User: The target is the ATP synthase epsilon chain from Corynebacterium diphtheriae: MADITVELVSVERMLWSGKASIVTAQTVEGEIGVLPGHEPLLAQLVDNGVVTIRPVDGDKLVAAVQGGFLSISKEKVTILAEYAIWADEVNTAESESHLQADDEISKARAEAELKAVRRKAEA
The starting binder is a nanobody: EVQLVESGGGLVQPGRSLTLSCAASGFTSSINLYGWYRQAPGKQRELVAAIFKRLTDLADSVKGRFTISRDNAKNSIYLQMNSLRPEDTALYYCAAQDRIRPGLIYWGQGTQVTVSS

Here is the predicted structure of the unmutated complex.
């Protein structure tokens, strides 16, 4: 059964490292699904996006990702982000309060967080 | 509309260091993602390092030896290569990905790095 090695890392921590059957990410060029054997690629992520990982063993993982890029090499898929948080860690009320923030970074993080919660609930 | 010029390559002995520079000019305001690639004779081009704003990623084969950095004031991207090995011998290219025109990648002409005793 084919898999890919995946790392999801933010400035503050490594969120996940493991084997997955598919990773999805929202790039500035559109949403991309990465399967085993995907051609090498370097892509910028949207400022307010979601990453989904389907581990070979375990439930779907969904993260909010603010700022970053996707790197696909022969050996692994790396998602590097300025900010990332699991959908399960999101405080929805706090995120909603930041949607009207003047600071574009805070607004983008809130948007990503709320998208991630919705994406996780749609499982 | 974006030009990339690499410099800093050369012939060095194993264990020594080199710094590659990539000077970007033209309409660079749309560029946030840069990469260093290399291609050895008879091999496919491979990604060595990438930088997006302050975030960096390095290929496993060069982690601990190479670093990538960016000087926004000079519109320049650097690849610091330490503890060079014969396997690092390649033509090194700088690349920039256009945020506004998706799929467009700007390439430099390349700078040769040769590591030999």
How does it sit on the target?

Expert: Structures and binding changes alike are predicted for each variant, not measured. Numbering runs sequentially along each chain, without an antibody scheme.

The nanobody covers a patch of strands around the target's Leu42 and Phe69, using Leu33 in CDR1, framework Leu47, and Ala50 and Phe52 in CDR2. Also in CDR2, Leu55 and Asp57 lie against target Leu80, and Lys53 forms a salt bridge with target Glu82. CDR3 reaches the target's Glu29, Leu42 and Gln44.

User: How does the first trial, G103N, look for binding?

Expert: Unremarkable, with predicted binding about unchanged. Gly103 in CDR3 makes a backbone hydrogen bond to Glu29 in a target loop, whereas asparagine only grazes that residue. Binder Gln97 gains a bond to the backbone of target Gln44, which may compensate. The starting design remains the running best.

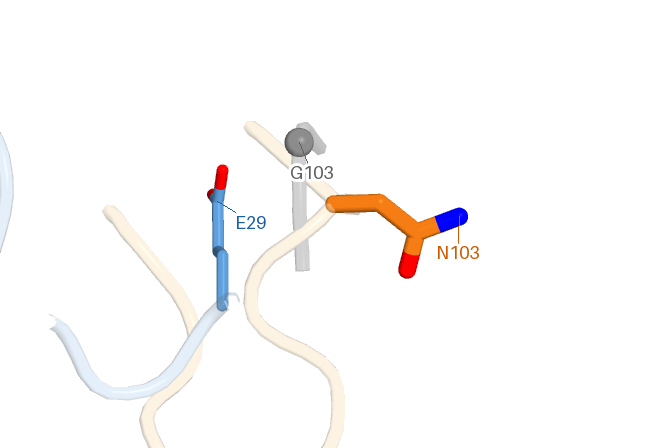
G103N beside target Glu29, with the old side chain in gray, the new one in orange and target residues in blue. The close-ups each come from a single predicted structure, whose polar contacts are dashed; some don't hold up in repeat predictions, and the text doesn't count them.

User: True or false: K53R would boost the binder's affinity for the target.

Expert: True, predicted affinity goes up slightly. Both lysine and arginine at this CDR2 position form a salt bridge with target Glu82. Arginine's broad guanidinium group may pair a little better with the carboxylate. K53R enters the running best.

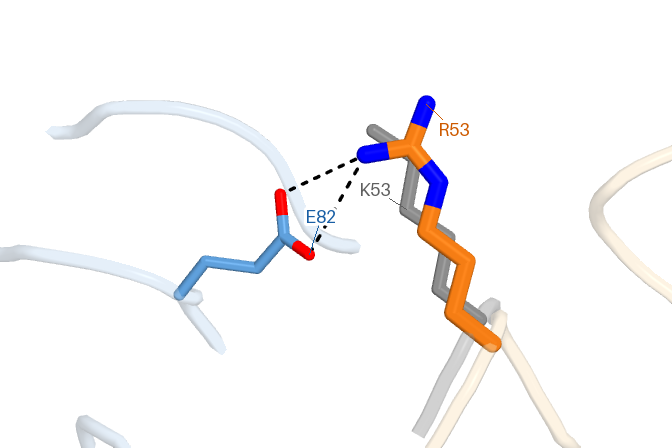
K53R with target Glu82.

User: Is the effect of L33V on affinity positive, negative, or null?

Expert: Strongly negative, as modelled. Leu33 in CDR1 rests against the target's Leu42, Ala43, Gln44 and Phe69, and with valine the nanobody cannot be placed reliably. The shorter, beta-branched side chain probably fails to fill this largely hydrophobic patch. Leu33 stays.

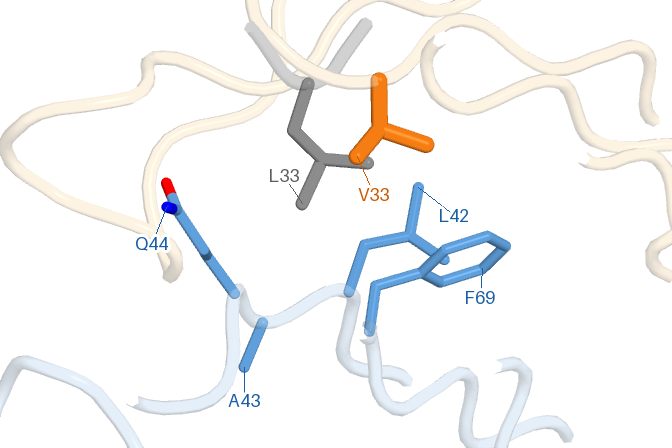
L33V with target Leu42, Ala43, Gln44 and Phe69.

User: How do G35L and D57Y look together?

Expert: Unremarkable; computed binding is about level. In CDR1, Gly35 hardly reaches target Leu42, while leucine meets both it and Phe69. In CDR2, tyrosine keeps Asp57's contacts with target Thr78 and Leu80, gives up Phe69 and hydrogen-bonds to Glu7. Meanwhile, binder Leu33 and Leu47 lose some packing, so gains and losses may cancel. Neither mutation is kept.

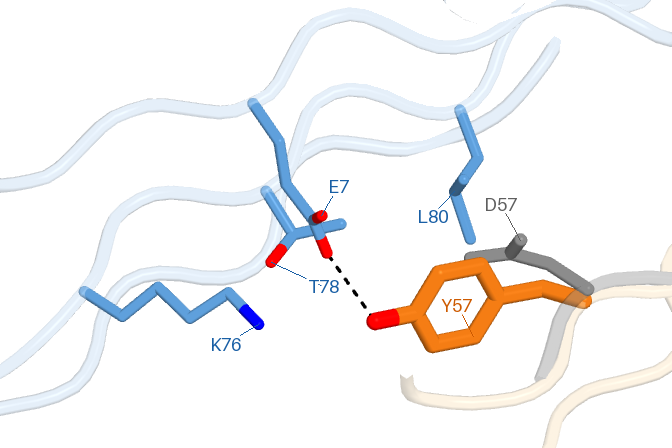
D57Y with target Glu7, Lys76, Thr78 and Leu80, the old binder overlaid on the new pose.

User: True or false: P102S would raise affinity.

Expert: False; predicted affinity stays about level. Like proline, serine at this CDR3 position lies against target Val28 and Glu29. It adds hydrogen bonding to Glu29, but neighboring Gly103 loses its own bond there, suggesting an even trade. The running best is unchanged.

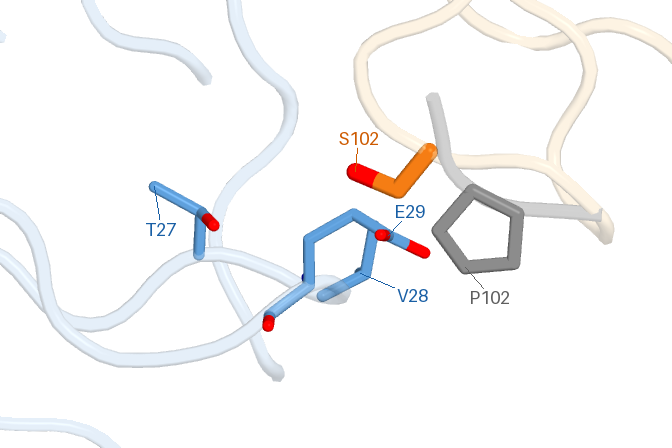
P102S with target Thr27, Val28 and Glu29.

User: Is the effect of T56V positive, negative, or null?

Expert: Essentially null in the prediction. Thr56 in CDR2 only brushes target Phe69 and Leu80, and valine brushes Leu80 alone. Exchanging a hydroxyl for a methyl probably matters little with so little contact. Thr56 stays.

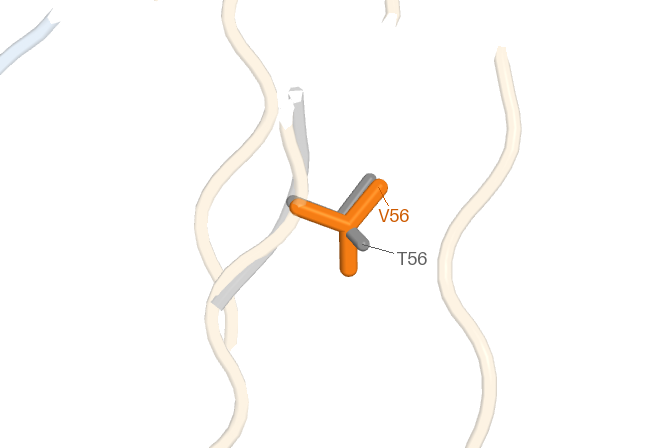
T56V, with no target residue near enough to draw.

User: How does N32A with R54E look for binding?

Expert: Probably poor; predicted binding seems to deteriorate. Position 32 in CDR1 skims target Gln44 as either residue. Arg54 in CDR2 lightly touches target Val11, while glutamate finds no lasting contact. The charge reversal might be unwelcome near an acidic part of the target, but the mutations' effects cannot be separated. Both are dropped.

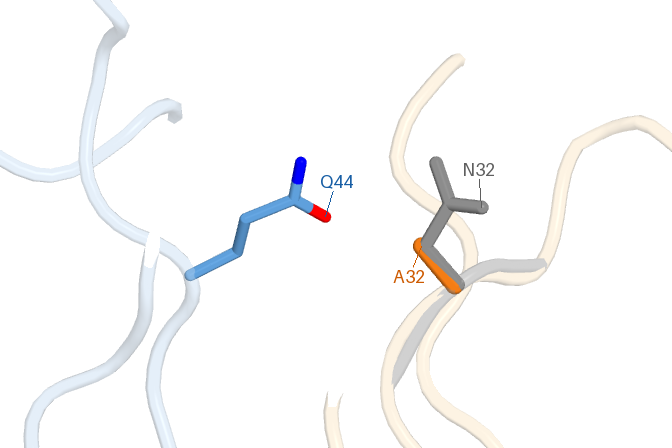
N32A with target Gln44.

User: True or false: F52S would strengthen binding.

Expert: False; expected affinity falls sharply. The ring of Phe52 in CDR2 lies across the target's Gln44, Gly68, Phe69 and Glu82, and serine yields no dependable binding arrangement. Glycine leaves the target backbone open to a flat ring, a surface that a small polar side chain presumably cannot cover. The mutation is discarded.

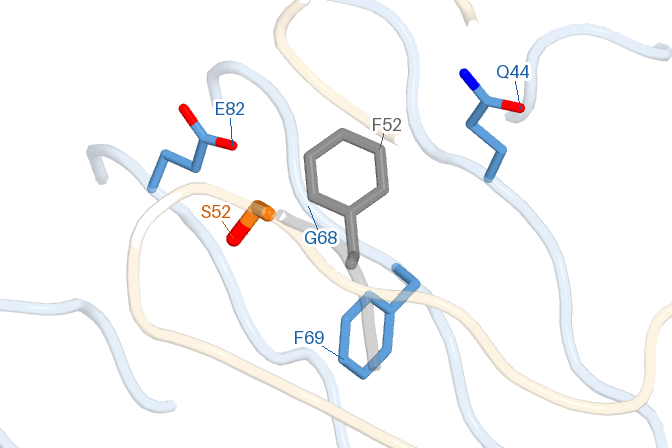
F52S with target Gln44, Gly68, Phe69 and Glu82.

User: With Arg53 now in the binder, is G103N positive, negative, or null?

Expert: About null again, by prediction. This time asparagine preserves glycine's backbone hydrogen bond to target Glu29. A main-chain bond needs no particular side chain, which may explain the tolerance. Gly103 is retained.

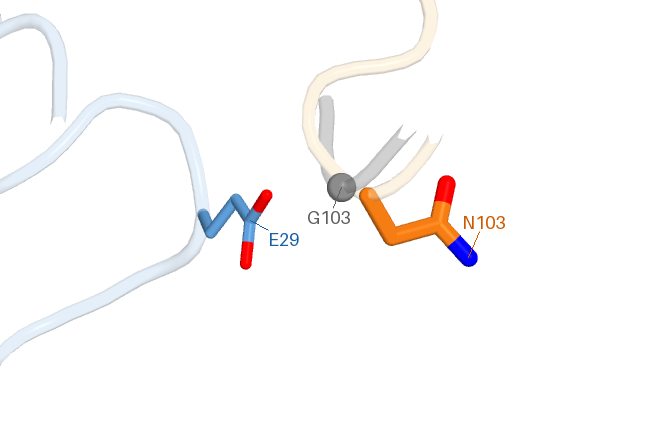
G103N with target Glu29.

User: How do T28V and I105T look for binding?

Expert: Likely poor, though the predicted decline is uncertain. Neither position 28 in CDR1 nor 105 in CDR3 touches the target consistently, before or after. Elsewhere, binder Gln97 gains a hydrogen bond to target Glu29, and binder Phe52 loses contact with target Glu82. These shifts do not clearly explain the result. Neither mutation carries forward.

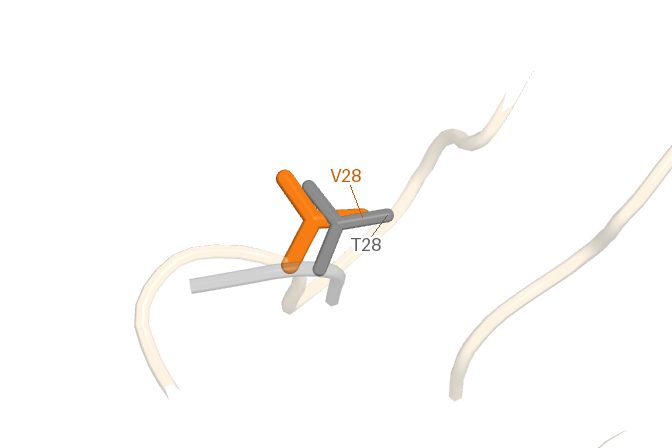
T28V, with no target residue close enough to show.

User: True or false: D98S would improve affinity.

Expert: False; modelled affinity hardly moves. Neither aspartate nor serine at this CDR3 position holds a contact with the target, so removing the charge appears to matter little. Asp98 stays.

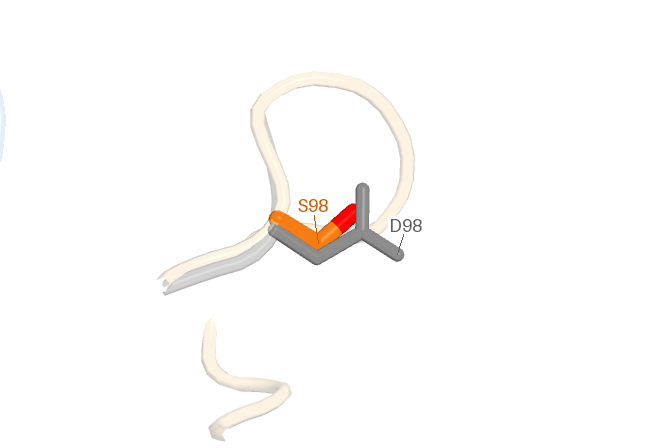
D98S, with no target residue within drawing range.

User: Is the effect of Q97L positive, negative, or null?

Expert: Positive, with a clear predicted gain. Gln97 in CDR3 hydrogen-bonds to the backbone of target Leu42, whereas leucine nestles against that residue. Burying a polar amide costs it its interactions with water, so nonpolar packing may be the better bargain beside this hydrophobic patch. Q97L joins K53R in the running best.

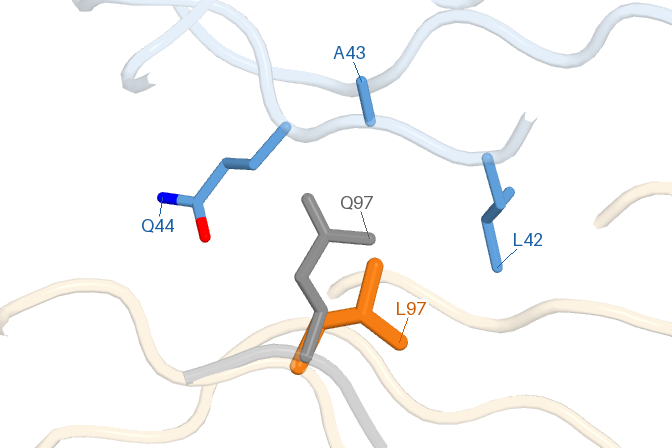
Q97L with target Leu42, Ala43 and Gln44.

User: How does L55T look for binding?

Expert: Poor; predicted binding deteriorates greatly. Leu55 in CDR2 sits against the target's Leu80, Ala81 and Glu82, and with threonine no convincing complex emerges. Being shorter and more polar, threonine probably cannot supply the same hydrophobic fit. Leu55 is kept.

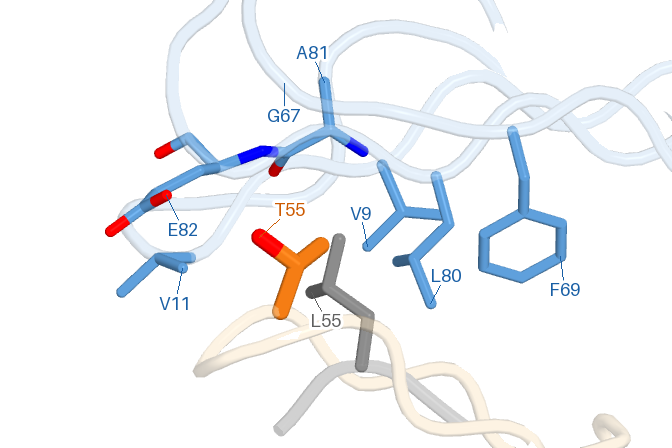
L55T amid target residues including Val11, Phe69, Leu80, Ala81 and Glu82.

User: True or false: N32E with F52Y would boost affinity.

Expert: True, computed affinity rises slightly. Where Asn32 only skims target Gln44, glutamate hydrogen-bonds to it. Tyrosine at binder position 52 keeps the ring's contacts with target Gln44, Gly68, Phe69 and Glu82 and extends to Gly67. Either mutation or both could be responsible, and both enter the running best.

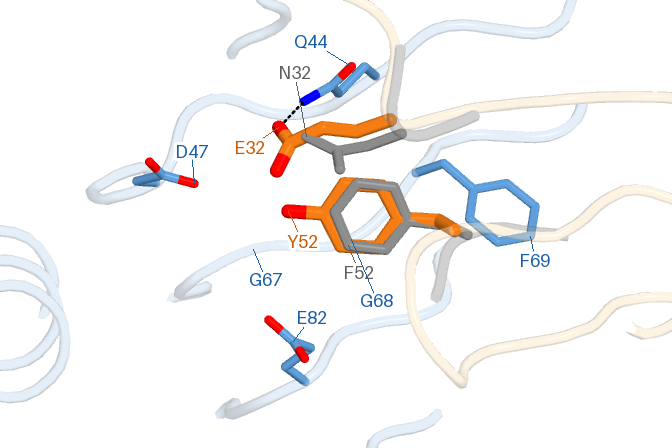
F52Y and N32E with target Gln44, Asp47, Gly67, Gly68, Phe69 and Glu82.

User: Is E32P with A50S positive, negative, or null?

Expert: Negative, by a large predicted margin. In the running best, Glu32 bonds to target Gln44 and Ala50 tucks against target Leu42 and Phe69. The variant has no trustworthy placement. Proline cannot make that side-chain bond and may distort CDR1, while serine would bring a hydroxyl to a greasy surface. Either could do the damage, and both are dropped.

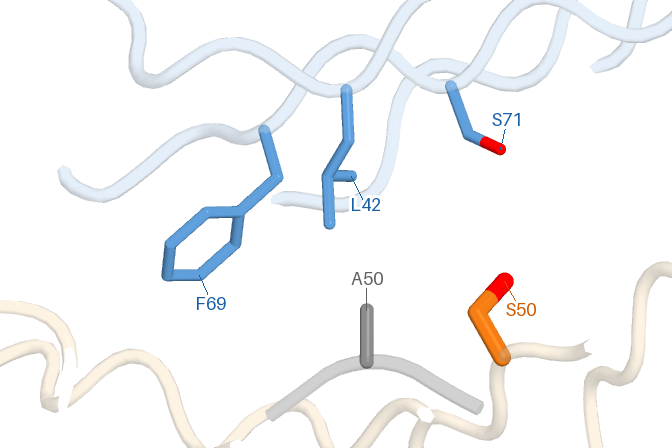
A50S with target Leu42, Phe69 and Ser71.

User: How does A50V with Y52H look?

Expert: Poor; modelled binding is far weaker. Valine touches target Leu42 and Phe69, as alanine does. Histidine stays on target Gly68 and Phe69 and hydrogen-bonds to Glu82, but lacks tyrosine's reach to Gln44 and Gly67. Binder Leu33 and Leu47 also lose packing. Valine may crowd the interface, or the smaller, more polar ring may cover too little. The running best keeps Ala50 and Tyr52.

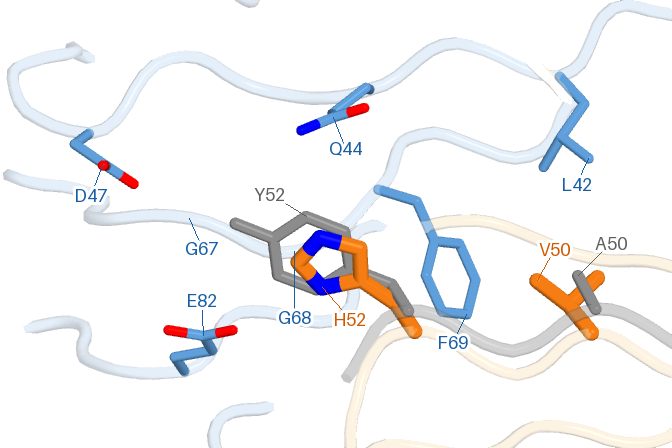
Y52H and A50V with target residues including Leu42, Gln44, Gly68, Phe69 and Glu82.

User: True or false: L58Y would increase affinity.

Expert: False; expected affinity stays about the same. Although position 58 is in CDR2, neither leucine nor tyrosine engages the target steadily, so the ring seems to have nothing to add. Leu58 remains.

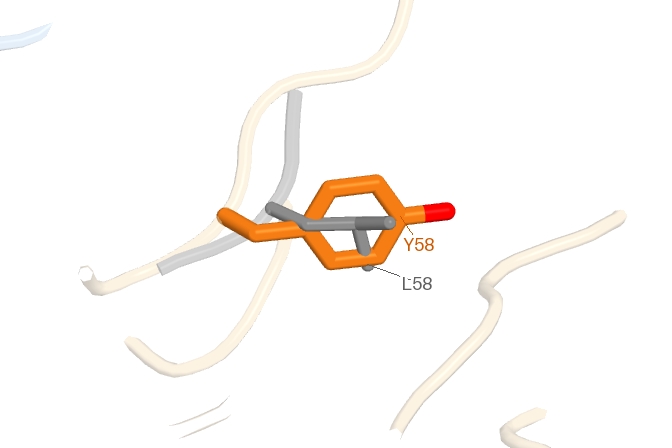
L58Y, with no target residue near enough to appear.

User: Is the effect of L55W positive, negative, or null?

Expert: Heavily negative in the prediction. Tryptophan keeps leucine's contact with target Leu80 and reaches Val11, but loses Ala81 and Glu82. Binder Asp57 comes off target Leu80, and new framework contacts appear, including a salt bridge from binder Glu46 to target Lys74. The bulky ring may be nudging the nanobody out of place. Together with L55T, this suggests a site sized for leucine, which stays.

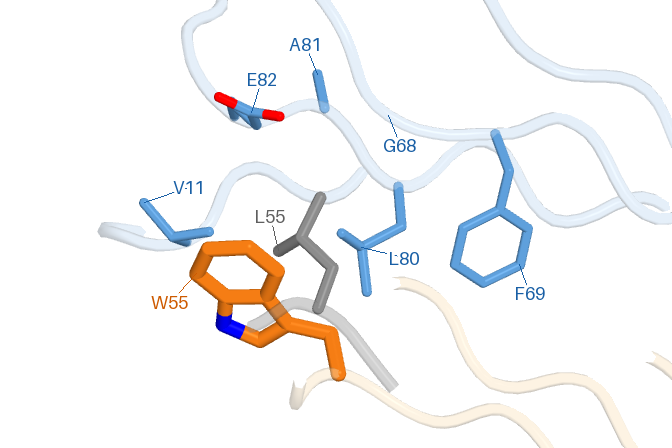
L55W with target Val11, Gly68, Phe69, Leu80, Ala81 and Glu82.

User: Which design is best overall?

Expert: The one carrying N32E, F52Y, K53R and Q97L: EVQLVESGGGLVQPGRSLTLSCAASGFTSSIELYGWYRQAPGKQRELVAAIYRRLTDLADSVKGRFTISRDNAKNSIYLQMNSLRPEDTALYYCAALDRIRPGLIYWGQGTQVTVSS
It is predicted to bind far better than the starting design, and its interface is modelled with confidence.

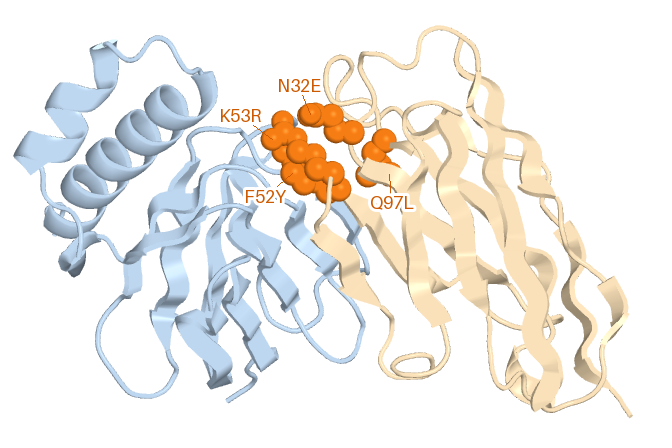
The final complex, with the target pale blue, the binder pale orange and the side chains that differ from the start as orange spheres.

User: What does this target want from a binder?

Expert: The predictions favor closely fitted hydrophobic cover for the target's Leu42, Phe69 and Leu80. On the binder, that means leucine at 33, 55 and 97, and a phenylalanine or tyrosine ring at 52 over target Gly68 and Phe69. Small, nonpolar alanine appears to suit position 50, though its replacements come only alongside other mutations.

Around that core, they favor matched polar partners. Arginine at binder position 53 has a slight edge over lysine opposite target Glu82, and glutamate at 32 may help by bonding to target Gln44, although its effect is not separated from that of F52Y.

The mutations tried at binder positions 56, 58, 98, 102 and 103 make little predicted difference, and extra contacts seem to offer little when others are lost in exchange. Above all, the predictions argue against shortening the binder's Leu33, removing the ring at 52, or making Leu55 either small and polar or much bulkier.